# Mutations in a nanobody against a ketosteroid isomerase-like protein

The target was the ketosteroid isomerase-like protein from *Rubrobacter radiotolerans*.

Target sequence: MNRLDLYGGGRMTEESMRPTPRSAIVAWWQAMQEKDVDAIERMTLDDYISSEGPGGRTLGKHEFMEEARLFLGAAEIEDWSVSGLEVRTHGDVAVCSYVWDEQGSQGSEEFDFGGVATDVLVFEGGRWRHQAHHVSTFG

Starting nanobody, numbered sequentially: EVKLVESGGGLVQPGGSLRLSCAASGSTSGILRMGWYRQTPGKQRDLVADISRLGNTYYGDSVKGRFTISRDNTKNTVYLQMNSLKPEDTAVYYCYGFKGPGRYYWGQGTQVTVSS

Predicted starting complex, target first:
């Protein structure tokens, strides 16, 4: 297995520059932290779905993007992590499972919680784009 | 912290109507969705309806066409107009608010009873 992923400086080859499902998940979380709504929109497919249990419902891309803009306009994600990432790839589709943590504030209220996530990514146009995102939070 | 207070529950005959209200107080900035779940004894809570801050609505299949949700953002209040009520709508109705992943807030519930 030749997994030498170089981000930023260092010797660049086609293999070392190839996007991975991991890099797409990291980029999504970075864009959320940076409030880069345009990047989030470009990273997600037109038929993207998002859901959060328990008791939540599925949001399509339009409603997801509206809620993301509202959330990011009111909240600061100060720190986050992704751990235990497992990737299963079938052709151009990757199913990713991981544990996440998130800390930040919304107005005067601080938050600090985590959970598990399943993301489905599709390799399209030279990059992994997000098709689905499901999160559950530790209670 | 968000505090949610429901009102408007009660006893009504089949075919009748009720209007529920839920007022949010406390840290209400950033509430993205408000809505209603309901629960009958021995069953899990069912999502009845919710509404986003921008007015997008969702209805559970069993209430679609009979219930209407609305929201007054200046009062941080959500309303549920329940028409054509059936005995199957009998439940405790819980208001909820959502501020982001893992940040659900719940009211204490209001009883709705539909019987002759």
């Amino acid at each position: 297995m030749n997994r030498l992923d170089l981000y930023g400086g260092g010797r660049m080859t086609e293999e070392s520059m190839r996007p991975t499902p991991r890099s797409a998940i990291v980029a999504w979380w970075q864009a959320m932290q940076e409030k880069d709504v345009d990047a989030i929109e470009r990273m997600t497919l037109d038929d993207y779905i998002s859901s959060e249990g328990p008791g939540g419902r599925t949001l399509g891309k339009h409603e997801f993007m509206e809620e993301a803009r509202l959330f990011l306009g009111a909240a600061e994600i100060e720190d986050w992590s992704v751990s235990g990432l497992e990737v299963r790839t079938h052709g151009d589709v990757a199913v990713c499972s991981y544990v996440w943590d998130e800390q930040g504030s919304q107005g005067s209220e601080e938050f600090d919680f985590g959970g598990v996530a399943t993301d489905v990514l599709v390799f399209e146009g030279g990059r992994w784009r997000h098709q689905a995102h499901h999160v559950s939070t530790f209670g | 912290e968000v505090k949610l207070v429901e009102s408007g529950g009660g006893l009504v005959q089949p075919g009748g109507s009720l209007r529920l209200s839920c007022a949010a107080s406390g840290s209400t900035s950033g509430i993205l969705r408000m809505g209603w779940y309901r629960q009958t004894p021995g069953k899990q809570r069912d999502l009845v309806a919710d509404i986003s801050r921008l007015g997008n609505t969702y209805y559970g299949d069993s209430v679609k066409g009979r219930f209407t949700i609305s929201r007054d953002n200046t009062k941080n209040t959500v309303y549920l107009q329940m028409n054509s009520l059936k005995p199957e709508d009998t439940a405790v109705y819980y208001c909820y608010g959502f501020k982001g992943p893992g940040r659900y807030y719940w009211g204490q519930g209001t009883q709705v009873t539909v019987s002759s």

All structures and changes in binding were computed by a model that assessed predicted interfaces; none was measured.

## Step 1: Arg53→Tyr

Arg53, in the binder's CDR2, lay against Leu70 on a target helix. The tyrosine variant was a better predicted binder and became the template. Tyr53 kept the same partner, and its ring probably suited the nonpolar leucine better than a charged side chain did.

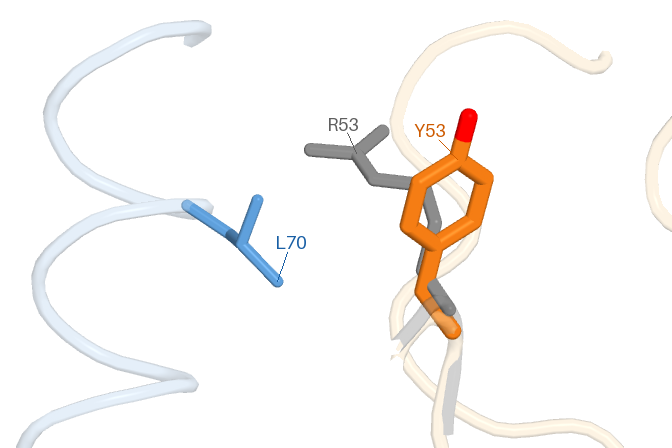
Arg53→Tyr beside target Leu70, with the old side chain in gray, the new in orange and the target in blue. These views use one predicted model apiece and draw its polar contacts as dashes; only those that persist from model to model count as bonds in the text.

## Step 2: Pro101→Phe

In the template, CDR3 Pro101 rested against target Glu52. Phenylalanine ranked about the same and was not kept. Phe101 reached target Met32, Phe71 and Glu102, and its backbone hydrogen-bonded to Glu52. The added packing may have been offset by the loss of proline's rigidity.

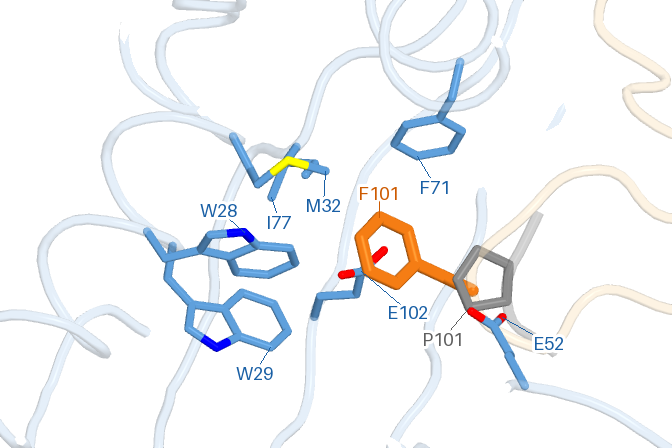
Pro101→Phe among target residues including Met32, Glu52, Phe71 and Glu102.

## Step 3: Pro101→His

The same binder proline, still against target Glu52, was changed to histidine. This was predicted to be tolerated without benefit, leaving the template unchanged. His101 touched target Phe71 and hydrogen-bonded to Glu102, while its backbone bonded to Glu52. The site apparently accommodated larger rings, polar or not, without rewarding them.

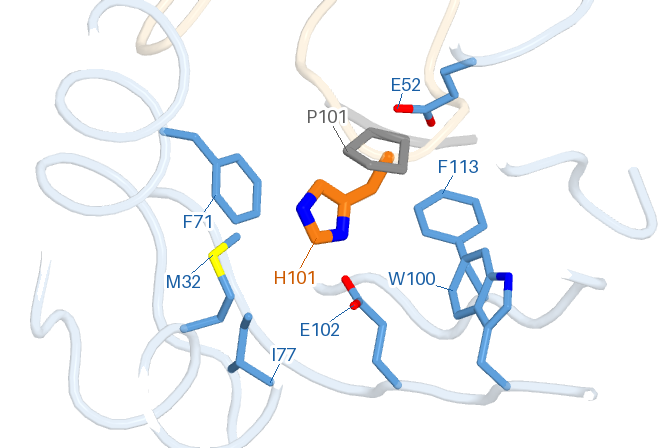
Pro101→His among target residues including Glu52, Phe71 and Glu102.

## Step 4: Ser52→Asn

Ser52 in CDR2 only grazed target Glu63 and Glu67. The asparagine variant was a comparable predicted binder and was set aside. Asn52 hydrogen-bonded to target Glu66, but binder Arg33 lost its packing against Glu67, so the two effects may have cancelled.

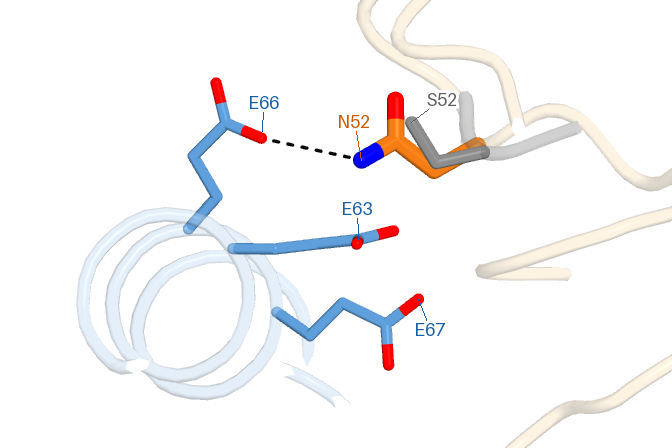
Ser52→Asn with target Glu63, Glu66 and Glu67.

## Step 5: Arg33→Tyr + Lys99→Ser

CDR1 Arg33 formed a salt bridge with target Glu67, although it lay near the like-charged Arg57. CDR3 Lys99 paired with target Glu109 and held Gln106 through packing and a backbone hydrogen bond. The double mutant ranked far worse and was discarded. It could not be placed reliably on the target, so its contacts were unknown. Removing positive charges that faced an acidic surface was a plausible cause, but neither mutation was tested alone.

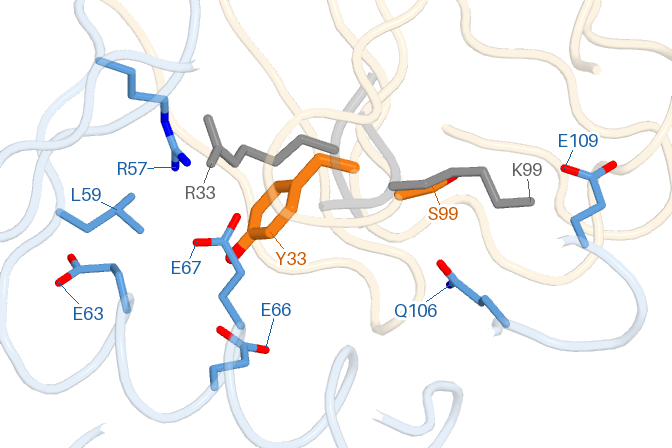
Arg33→Tyr + Lys99→Ser with target residues including Arg57, Glu67, Gln106 and Glu109.

## Step 6: Tyr58→Asn + Tyr104→Thr

CDR2 Tyr58 leaned on target Arg57, and CDR3 Tyr104 on target Gly53 and Pro54. Together, the mutations were predicted to be advantageous, and both entered the template.

The nanobody shifted on the target. Asn58 had no stable partner, whereas Thr104 hydrogen-bonded to target Glu52 through both backbone and side chain. Binder Ser29 gained hydrogen bonds to target Ser108 and packing against Glu109. Packing was lost between binder Arg33 and target Glu67, and between binder Leu47 and Asp50 and target Arg57. The small threonine may have let CDR3 settle against the Glu52 strand, although the gain could be assigned only to the pair.

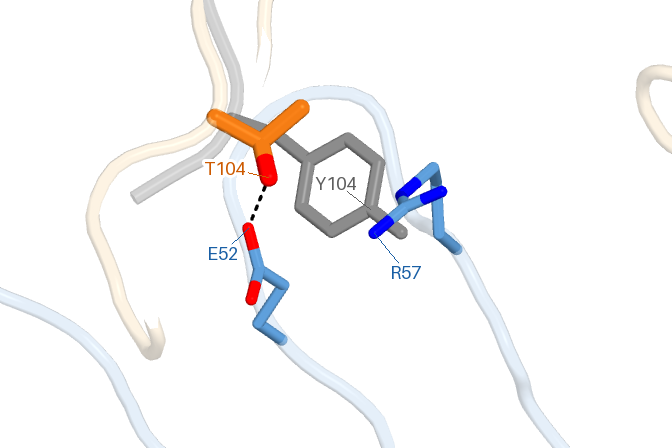
Tyr104→Thr with target Glu52 and Arg57, the previous binder superimposed on the new pose.

## Step 7: Ser29→Asn + Gly102→Asp

CDR1 Ser29 hydrogen-bonded to target Ser108 and touched Glu109, while the backbone of CDR3 Gly102 bonded to target Glu52. The variant was expected to be a weaker binder and was dropped. Asn29 retained only the bond to the Ser108 side chain. Asp102 kept its backbone bond and reached target Val135, Ser136 and Thr137, but placed a negative charge beside Glu52, which lost its bond to the binder's Thr104 backbone. Either charge repulsion or the reduced CDR1 contact could have been responsible.

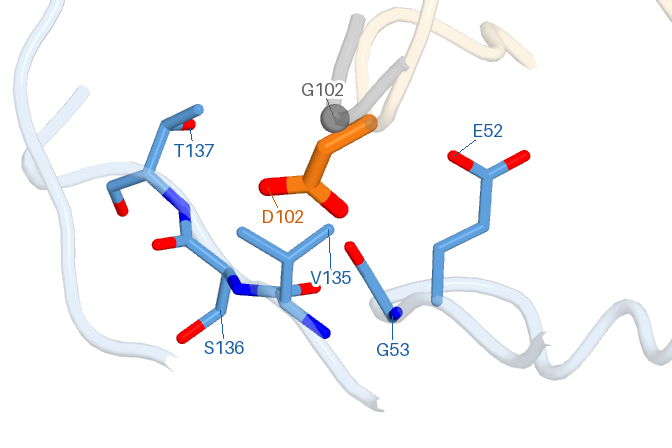
Gly102→Asp with target Glu52, Gly53, Val135, Ser136 and Thr137.

## Step 8: Leu32→Ile

Leu32 in CDR1 sat against Leu70 and Phe71 of the target helix. Isoleucine gave a far poorer predicted binder, and leucine stayed. Ile32 touched the same residues, and binder Tyr53 gained a hydrogen bond to the Leu70 backbone. However, binder Thr104 lost its backbone bond to target Glu52, and framework Trp106 left target Arg57. Branching closer to the backbone may have disturbed the fit, but the contacts did not readily explain so large a decline.

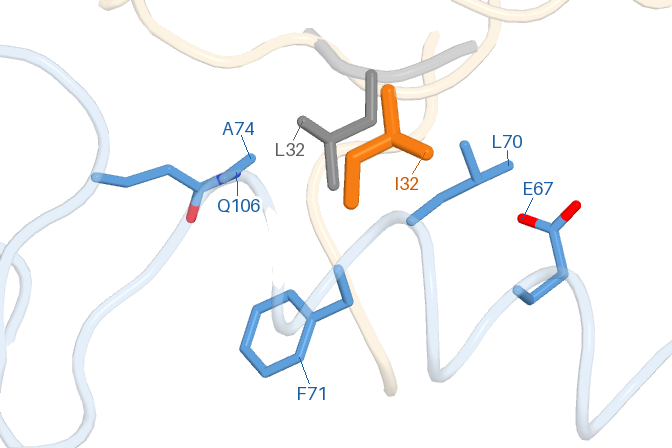
Leu32→Ile with target residues including Leu70, Phe71 and Ala74.

## Step 9: Gly102→Asp

Binder Gly102, whose backbone bonded to target Glu52, was now mutated alone. The change was predicted to be damaging and was not adopted. Asp102 kept that bond and contacted target Trp100 and Val135, but again brought its charge near Glu52, and binder Thr104 again lost its backbone bond. Repulsion or crowding probably outweighed the added packing, which could also account for step 7.

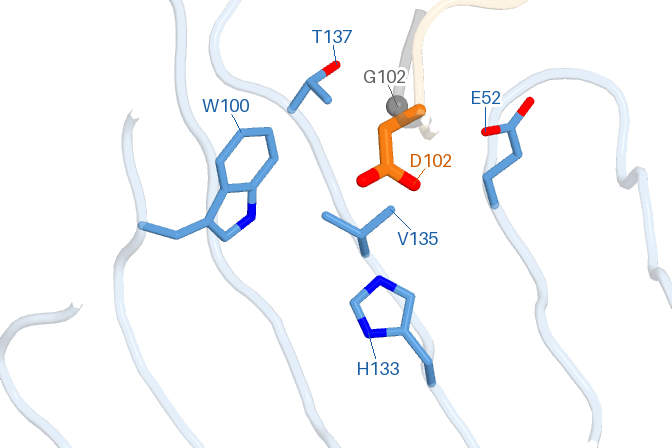
Gly102→Asp with target residues including Glu52, Trp100 and Val135.

## Step 10: Ser29→Asp + Thr104→Tyr

Binder Ser29 engaged target Ser108 and Glu109, and binder Thr104 hydrogen-bonded to target Glu52. Replacing both ranked worse, so the template stood. The pose shifted, leaving Asp29 only brushing target Gly107 and Tyr104 in marginal contact with target Glu52, Gly53, Pro54 and Thr137. Binder Glu1 and Ser27 picked up target Glu109, but binder Tyr37 and Tyr96 came away from target Arg57. Both mutated positions had lost their hydrogen bonds, so either might have contributed.

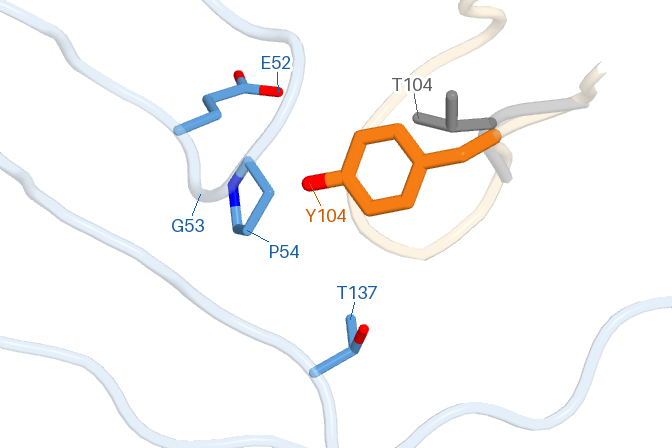
Thr104→Tyr with target Glu52, Gly53, Pro54 and Thr137, the previous binder superimposed on the new pose.

## Step 11: Phe98→Lys

CDR3 Phe98 lay against target Glu67. With lysine the design was a poorer predicted binder and was not carried forward. Lys98 formed salt bridges with target Glu52 and Glu67, and binder Asp50 gained one with Arg57. Meanwhile, binder Tyr37 and Tyr96 lost their packing against that arginine. The new ion pairs may not have repaid the lost aromatic packing and the cost of partly burying a charge.

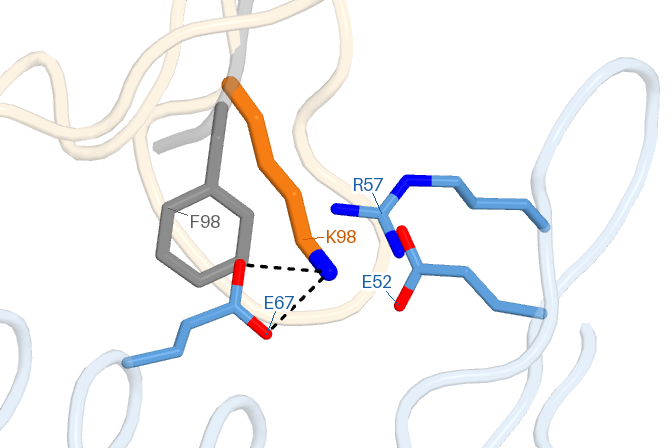
Phe98→Lys with target Glu52, Arg57 and Glu67.

## Step 12: Ser52→Gly

In this template, binder Ser52 touched target Leu70. Glycine ranked worse, and serine was retained. Gly52 made no persistent contact, suggesting that even a small side chain helped cover the leucine or steady CDR2.

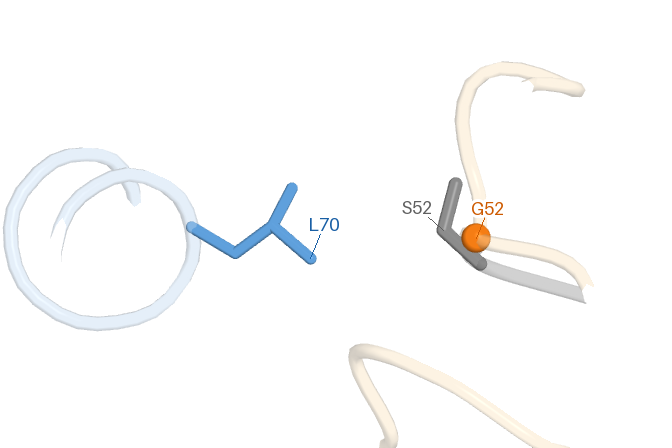
Ser52→Gly beside target Leu70.

## Step 13: Gly30→Ser

The backbone of CDR1 Gly30 hydrogen-bonded to target Gln106. The serine variant was expected to be a stronger binder and became the template. Ser30 itself scarcely reached Gln106, but its neighbours changed partners. Binder Ser27 and Thr28 gained hydrogen bonds to target Glu109, while Ser29 exchanged its bonds to target Ser108 for packing against Gln106. The benefit was probably indirect, with the less flexible serine favoring a loop shape that presented hydroxyl groups to the glutamate.

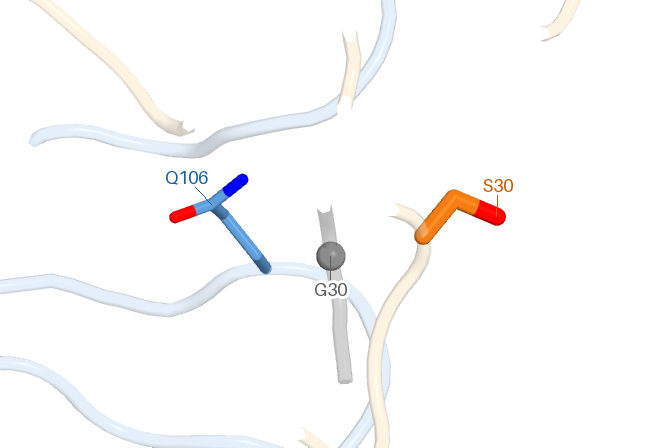
Gly30→Ser beside target Gln106.

## Step 14: Asn58→Tyr + Gly102→Asp

Binder Asn58 had no stable target contact, while the Gly102 backbone bonded to target Glu52 and Thr137. The pair was predicted to be damaging and was rejected. Tyr58 found no lasting partner either. Asp102 touched target Trp100 and Val135, lost the Thr137 bond and again sat near the charge of Glu52. Given step 9, aspartate was the likelier cause.

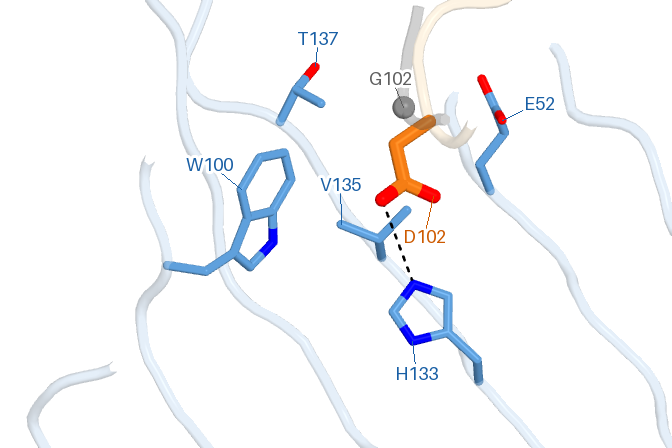
Gly102→Asp with target residues including Glu52, Trp100, Val135 and Thr137.

## Step 15: Leu32→Ala

Binder Leu32, still against target Leu70 and Phe71, was shortened to alanine. The result was a far poorer predicted binder, and the template was kept. No dependable binding pose emerged. Together with step 8, this suggested that the hydrophobic patch needed both leucine's reach and its shape.

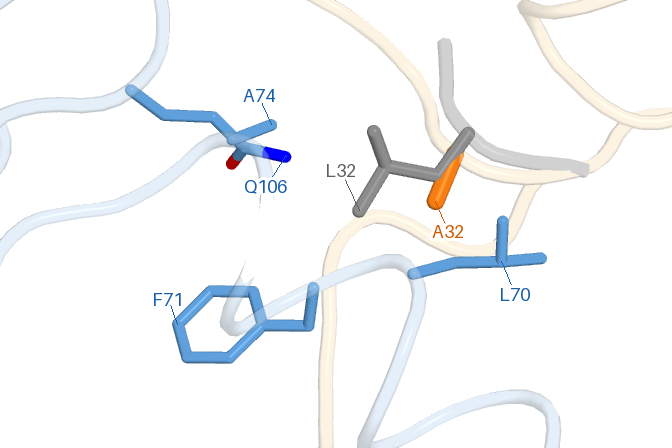
Leu32→Ala with target Leu70, Phe71, Ala74 and Gln106.

## Final design: Gly30→Ser + Arg53→Tyr + Tyr58→Asn + Tyr104→Thr

The template from step 13 was the best design overall. It ranked far better than the starting nanobody, and its interface was predicted with confidence.

Final sequence: EVKLVESGGGLVQPGGSLRLSCAASGSTSSILRMGWYRQTPGKQRDLVADISYLGNTNYGDSVKGRFTISRDNTKNTVYLQMNSLKPEDTAVYYCYGFKGPGRTYWGQGTQVTVSS

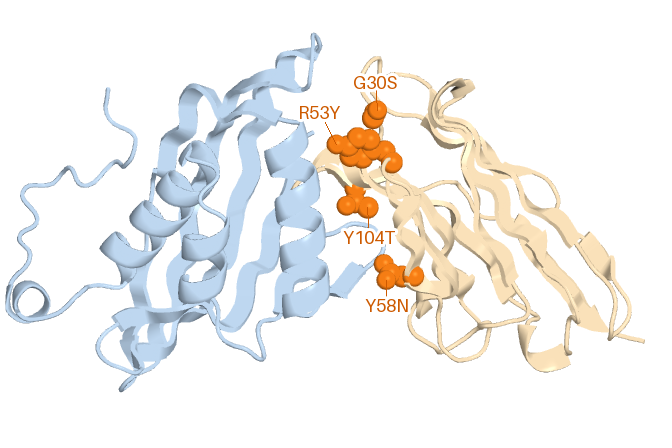
The final complex, with the target in pale blue, the binder in pale orange and side chains differing from the start as orange spheres.

## What the predictions favored

On the target helix, the predictions favored nonpolar cover for Leu70 and Phe71. Binder Leu32 was central, supported by Tyr53, Leu54, a small side chain at 52 and Pro101, where larger rings brought no gain in the earlier pose. Against target Glu67, binder Phe98 was preferred to lysine despite the salt bridges lysine offered.

Around target Glu52, the favored binder supplied uncharged hydrogen-bonding groups from Gly102 and Thr104. Its aromatic Tyr37, Tyr96 and Trp106 lay against target Arg57, and its Arg103 against target Phe111 and Phe113. Target Glu109 was best met by the small hydroxyl-bearing residues at binder positions 27 to 29, aided by serine at 30. Binder Arg33 and Lys99 provided positive partners for target Glu66 and Glu109, respectively.

The changes to avoid, according to the predictions, were shortening or reshaping binder Leu32, placing aspartate at 102, lysine at 98 or glycine at 52, replacing Arg33 and Lys99 together, and combining aspartate at 29 with tyrosine at 104.